The target is a DUF559 domain-containing protein from Brevibacterium.

Target sequence: MAESICAVRFDEYALPGFEPQVEFFDEKGQFIARTDFANKKAKVIVEFDGEGKYHLMGNNPRAEMEKERRREYKLRNLGYAVFRIRWQDLFTADVFLRIRESMNSRLADFR

Starting binder sequence: DLAEELEDIARILIRVLERLGASEEDINEFRDLFERHKRNNDVTEEALEELFELFDRIFEKYFRRRRRRRRRD

Co-folded model of the target and the binder:
Amino acid sequence: MAESICAVRFDEYALPGFEPQVEFFDEKGQFIARTDFANKKAKVIVEFDGEGKYHLMGNNPRAEMEKERRREYKLRNLGYAVFRIRWQDLFTADVFLRIRESMNSRLADFR
Amino acid sequence: DLAEELEDIARILIRVLERLGASEEDINEFRDLFERHKRNNDVTEEALEELFELFDRIFEKYFRRRRRRRRRD
Repeated sequence: MAESICAVRFDEYALPGFEPQVEFFDEKGQFIARTDFANKKAKVIVEFDGEGKYHLMGNNPRAEMEKERRREYKLRNLGYAVFRIRWQDLFTADVFLRIRESMNSRLADFR
Repeated sequence: DLAEELEDIARILIRVLERLGASEEDINEFRDLFERHKRNNDVTEEALEELFELFDRIFEKYFRRRRRRRRRD
């Protein structure tokens, strides 16, 4: 399960404060998304990029891409950095180092 | 290099099983399979599939236990 693997990776990179399955709403109280992980203190979202759901080879791939772009835009408009993790990224360092850099810059005031 | 990637994958998956509280017997079953492939220099997609299939089987055994214990307020 990608969530459990991701949690191990967060621990390996000392990335505390991520909560699973966080829901977000806009200023009007309308539902935007339920994200796979979010750190509300650092305003960082981590999402798993599901294979096959967002491929351009689907029957209406432009509509699916546009829906996902609007969703991501709304989350970023709430001040969140959004990191999308592919399955293979779970076993690499690159994305977790970038998440750590983003969190460290946002949490520098706490120290 | 695929051999180094296989080692990293196995290490991470073993840590997942440890975090779930999997028994030493189940973790050793997974570790033994990985070590067999490593010893044989078998870094094929079939070897990786075999490892993930075993991992998933062990994971599902313990994932339900942990979720039930943790979130039954």

All structures and binding outcomes here are a model's predictions, not measurements.

Round 1. What do the binder edits V16T (helix 1) and D56E (helix 3) do?

Result: The modelled interface improves, and this design becomes the incumbent, the best so far. T16 keeps valine's packing on target S4 and I5 but loses V8. The longer E56 reaches target M1, and binder F55 gains target I5. This added packing may explain the gain, though neither edit is tested alone.

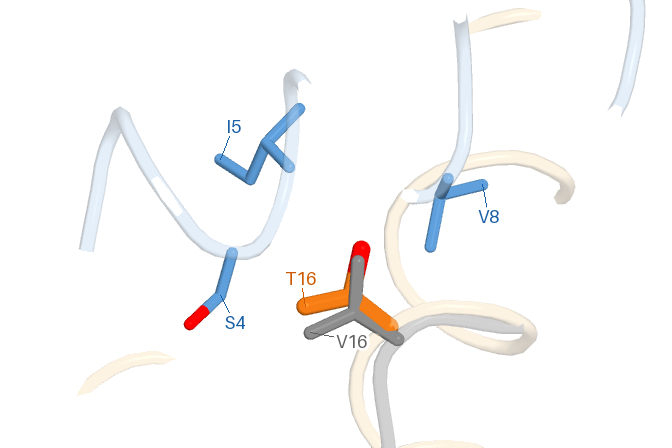
V16T beside target S4, I5 and V8, with the old side chain gray, the new one orange and target residues blue. Dashes in these pictures mark polar contacts in a single prediction; the discussion ignores those that don't recur across predictions.

Round 2. How does R11I in helix 1 fare with F55V in helix 3?

Result: The variant is expected to be a weaker binder. R11 sat near the like-charged target R9 but formed a salt bridge with target E12, which isoleucine cannot make. The smaller V55 holds target M1 and loses I5. A new bridge from binder R19 to target D11 apparently cannot compensate.

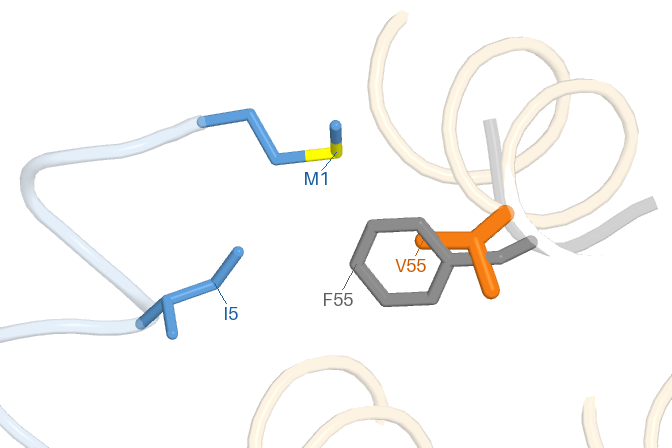
F55V with target M1 and I5.

Round 3. What follows from R15K in helix 1 and N41G in a loop?

Result: Predicted binding is about the same, so the incumbent stays. R15 packed on target V8 and E12 and formed salt bridges with D11 and E12. Lysine retains the V8 packing and E12 bridge, which seems sufficient. Position 41 has no lasting target contact either way.

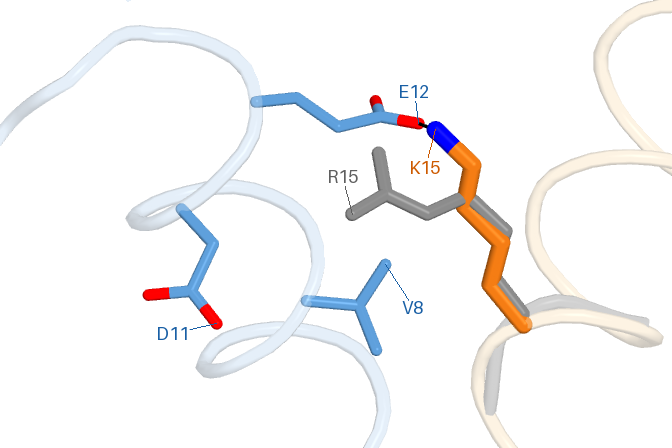
R15K with target V8, D11 and E12.

Round 4. What about L13Q and R15I in helix 1, plus E56Y in helix 3?

Result: The design is far less likely to bind, by the model. With no reliable pose, its contacts are unknown. Plausibly, polar glutamine suits target F91 less than leucine did, and isoleucine forfeits the salt bridges to target D11 and E12.

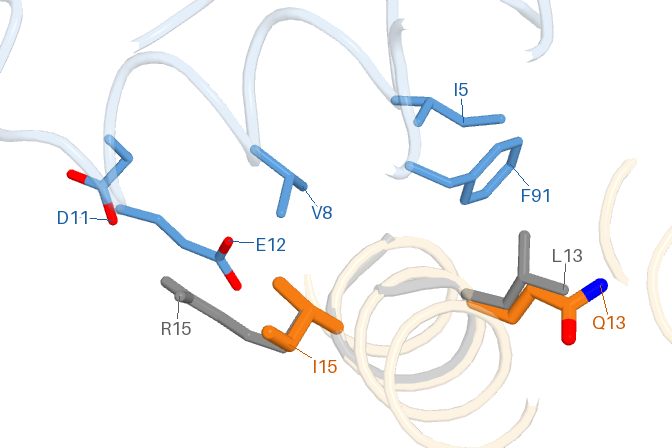
R15I and L13Q laid onto the earlier pose, with target I5, V8, D11, E12 and F91.

Round 5. What if helix 1 takes R11N, I12W and R15F?

Result: The modelled interface deteriorates sharply, and the binder cannot be placed with confidence. Both arginines that paired with target E12 are gone, and tryptophan may be too bulky where I12 lay against target R9 and F91.

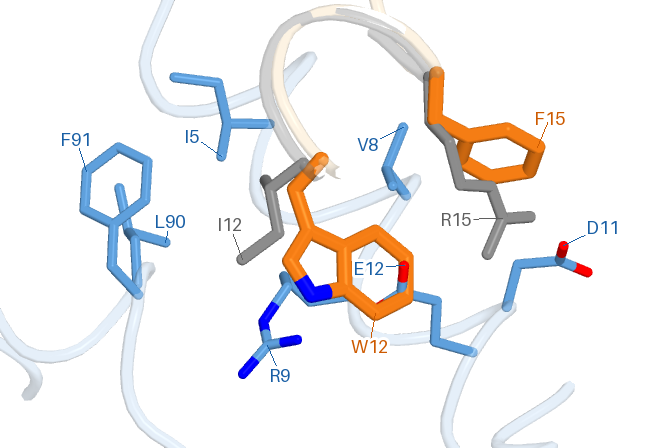
I12W and R15F laid onto the earlier pose, with target I5, V8, R9, D11, E12, L90 and F91.

Round 6. How do I9F and R15K in helix 1 combine with E56K in helix 3?

Result: The modelled interface holds roughly level, and the incumbent stands. F9 still packs on target F91, while binder F52 gives up F91 and picks up M1. K15 keeps its bridge to target E12, and binder R19 pairs with target D11. K56 touches target M1 as glutamate did, suggesting that reach matters more there than charge.

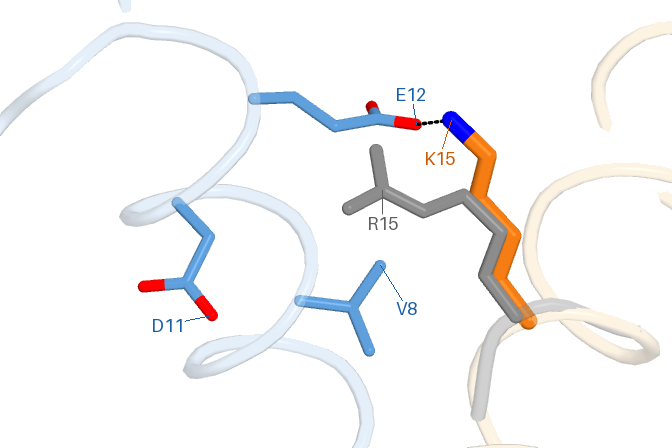
R15K with target V8, D11 and E12.

Round 7. What comes of L13M in helix 1 with E60L in helix 3?

Result: A much weaker binder is expected, with no dependable pose. L13 rested on target F91, while E60 had no stable contact. Methionine is also hydrophobic, so leucine's branched shape may matter, though E60L could contribute.

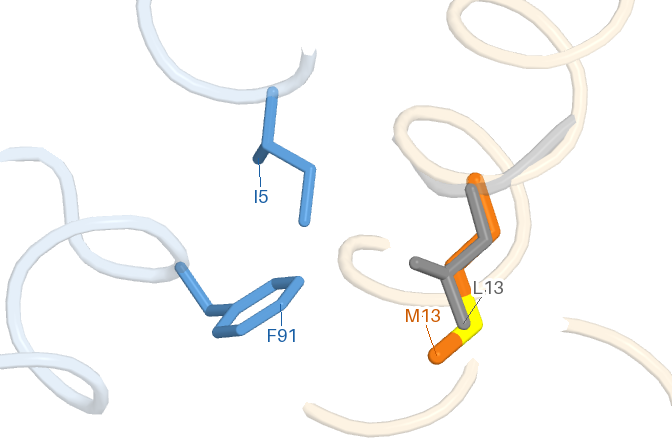
L13M laid onto the earlier pose, with target I5 and F91.

Round 8. What is the effect of R11K and R15Y in helix 1?

Result: By the model, binding becomes far less likely. K11 stays positive yet loses the bridge to target E12. Y15 packs on target V8 but cannot form salt bridges. Binder R19 picks up target D11, but E12 is left unpaired, a probable cause of the decline.

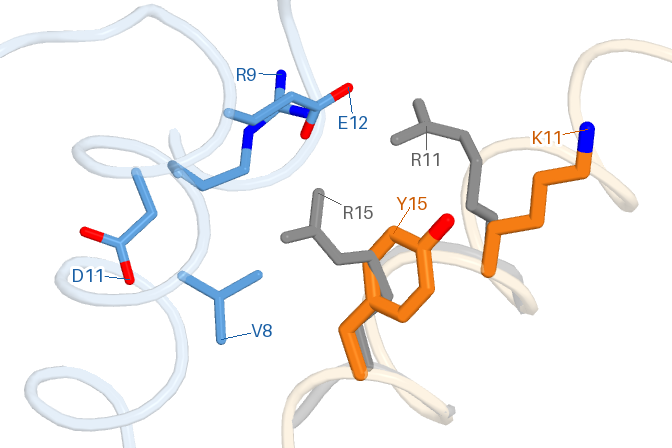
R15Y and R11K with target V8, R9, D11 and E12.

Round 9. How does the binder respond to L13R in helix 1 and F59N in helix 3?

Result: The modelled interface deteriorates badly, and no trustworthy pose emerges. A charge replaces the leucine on target F91, and a small amide replaces the ring on target M1 and S4. Either could undermine the packing.

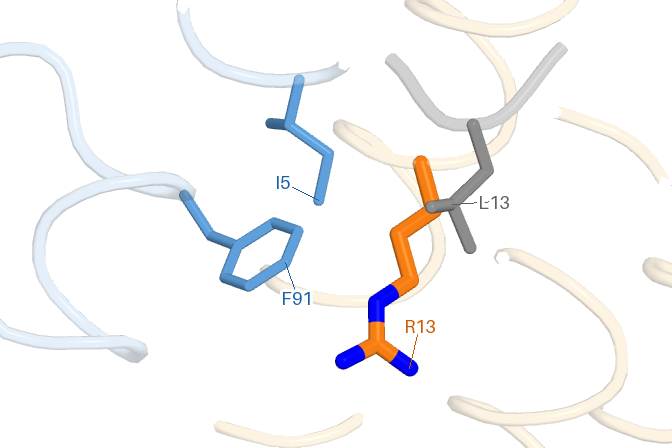
L13R with target I5 and F91.

Round 10. What happens with R19Y and L20V in helix 1 and F59H in helix 3?

Result: This design is expected to be a stronger binder and becomes the incumbent. Y19 keeps arginine's packing on target A7 and V8 and adds S4, which V20 now grazes. H59 preserves the ring contacts with target M1 and S4 and hydrogen-bonds to S4. Closer engagement of that serine may be the edits' shared benefit.

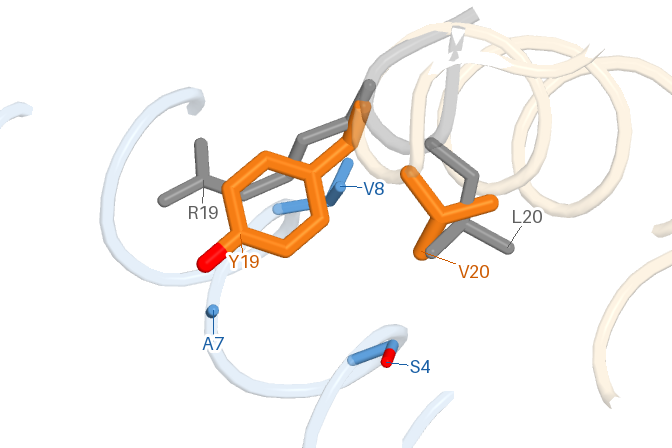
R19Y and L20V with target S4, A7 and V8.

Round 11. Where do L13R and T16S in helix 1 lead?

Result: The variant is much less likely to bind, by the model. R13 leaves target F91, and so does binder F52. S16, lacking threonine's methyl group, keeps target I5 but loses S4. The hydrophobic cluster around F91 appears to loosen.

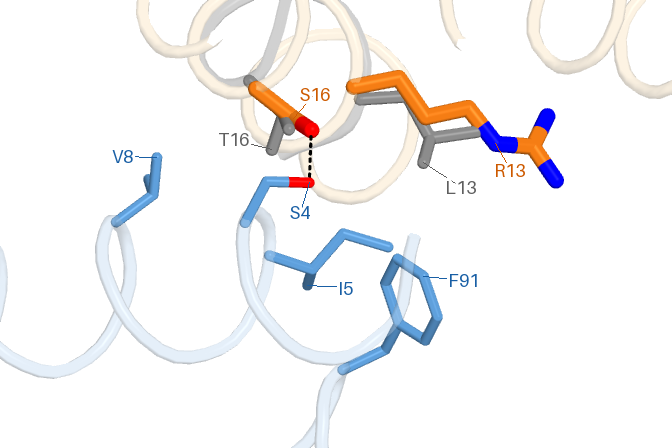
T16S and L13R with target S4, I5, V8 and F91.

Round 12. What do L13Q in helix 1 and F52K and E60N in helix 3 do together?

Result: The modelled interface deteriorates, and the pose moves. Q13 still touches target F91. F52 lay against target W87 and F91, but lysine keeps only W87, and position 60 remains out of contact. Polar side chains probably suit this aromatic patch poorly.

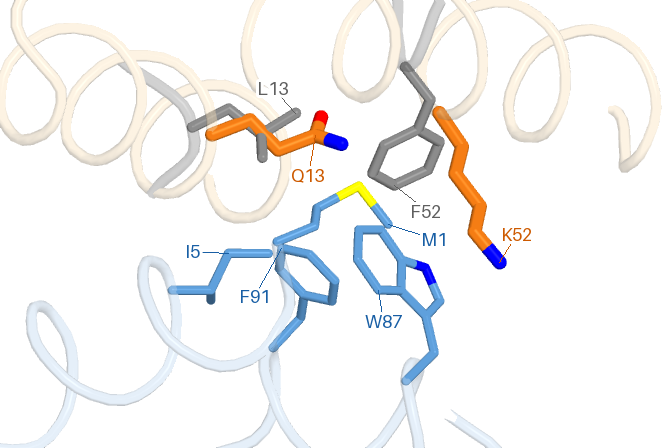
F52K and L13Q with target M1, I5, W87 and F91.

Round 13. What about D1S at the binder's N-terminus and R65L in helix 3?

Result: The design is about as likely to bind, by the model, and the incumbent remains. Neither position has a lasting target contact before or after, consistent with their charges being dispensable.

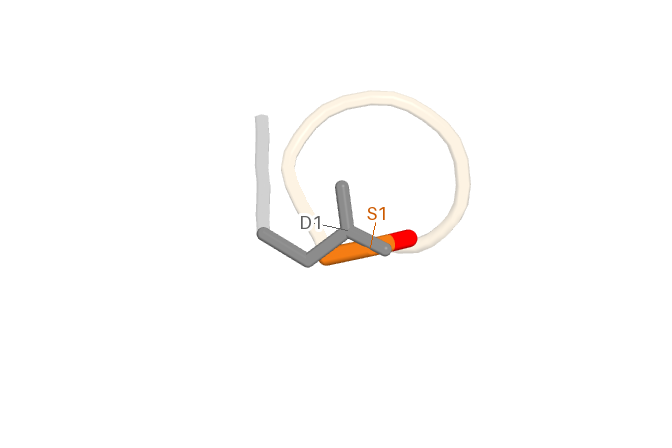
D1S, with no target residue close enough to draw.

Round 14. How do E56K and F63Y in helix 3 fare?

Result: Expected binding is essentially unchanged, and the edits are not kept. K56 again preserves the packing on target M1. F63 only brushed target E3 and S4, whereas tyrosine's hydroxyl hydrogen-bonds to E3. That bond may add little because water can satisfy the same groups.

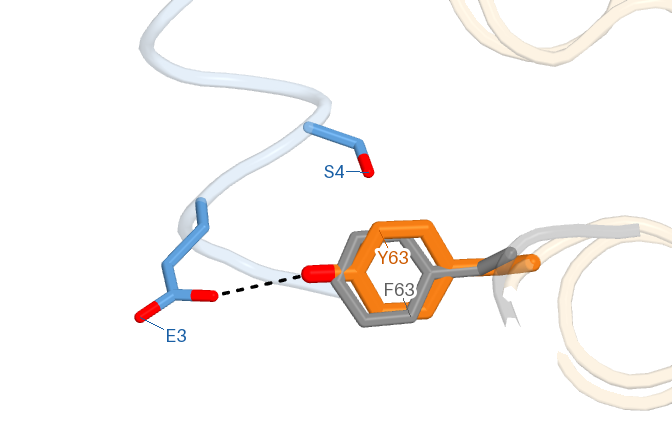
F63Y with target E3 and S4.

Round 15. What follows from L2M and L6R early in helix 1?

Result: The modelled interface improves, making this the new incumbent. Neither position steadily touches the target before or after, so the contacts do not explain the gain.

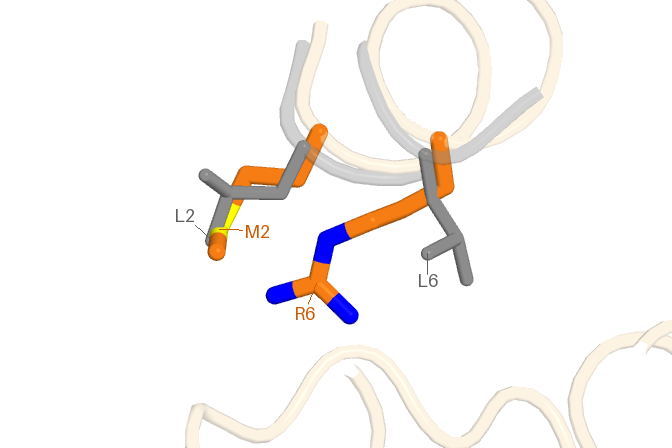
L2M and L6R, with no target residue close enough to draw.

Round 16. What if I9V in helix 1 accompanies F52K in helix 3?

Result: The variant is expected to be a far weaker binder. The smaller V9 still packs on target F91, but K52 loses F91 and only skims target M1 and W87. Losing the ring is the likelier cause, perhaps compounded by trimming position 9.

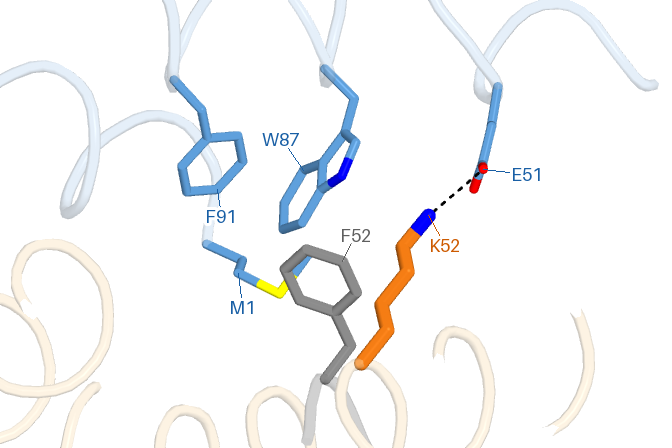
F52K with target M1, E51, W87 and F91.

Round 17. What comes of R11H and L13V in helix 1?

Result: Binding is less likely, by the model. H11 loses the salt bridge to target E12. L13 packed on target I5 and F91 in the incumbent, whereas valine just grazes F91. Both replacements seem too short.

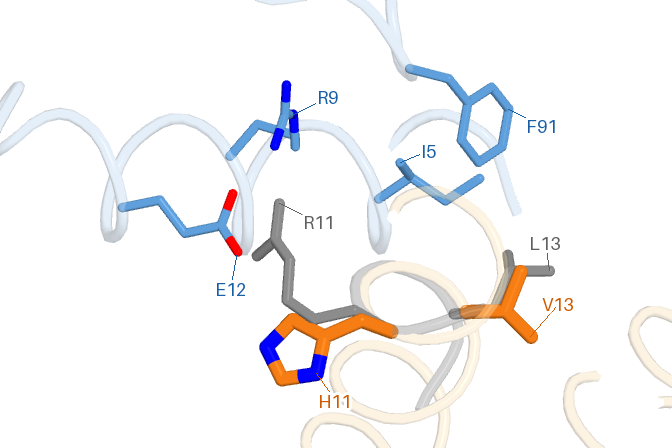
L13V and R11H with target I5, R9, E12 and F91.

Round 18. How does A3E in helix 1 fare with F52K in helix 3?

Result: A weaker binder is expected. Binder position 3 stays clear of the target, while K52 loses the packing on target W87 and F91. This again points to the missing phenylalanine.

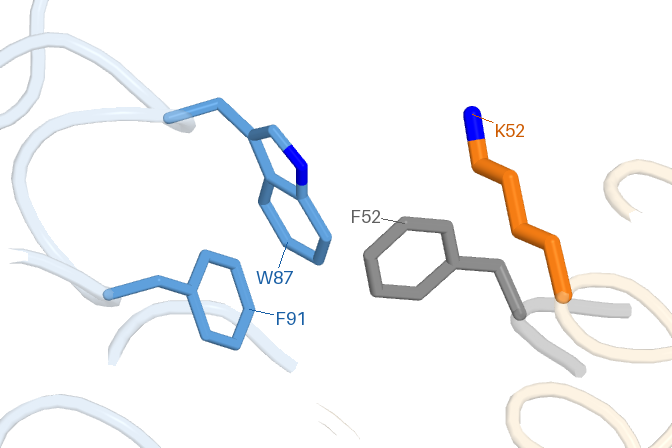
F52K with target W87 and F91.

The best design is the round 15 incumbent, carrying V16T, D56E, R19Y, L20V, F59H, L2M and L6R. Its modelled interface is confident, and it is expected to be a far stronger binder than the starting design.

Final sequence: DMAEEREDIARILIRTLEYVGASEEDINEFRDLFERHKRNNDVTEEALEELFELFERIHEKYFRRRRRRRRRD

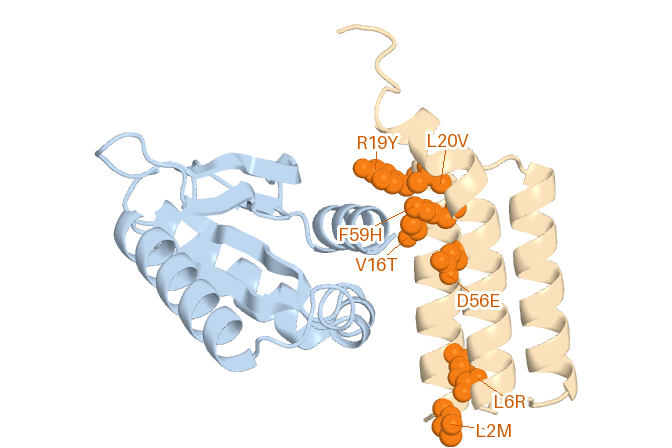
The final complex, with the target pale blue, the binder pale orange and side chains that differ from the start as orange spheres.

The predictions favor a hydrophobic cluster of binder I9, I12, L13 and F52 around target F91, with F52 also covering W87. They favor arginine at binder position 11 and arginine or lysine at 15, facing target E12. Along the target's first helix, they favor binder T16 on S4 and I5, Y19 on S4, A7 and V8, F55 on M1 and I5, a long side chain of either charge at 56 on M1, and H59 hydrogen-bonding to S4.

They argue against replacing binder L13 or R11, putting lysine at 52, or removing the positive charge at 15. Every round combines edits, so these preferences are inferred from patterns across variants.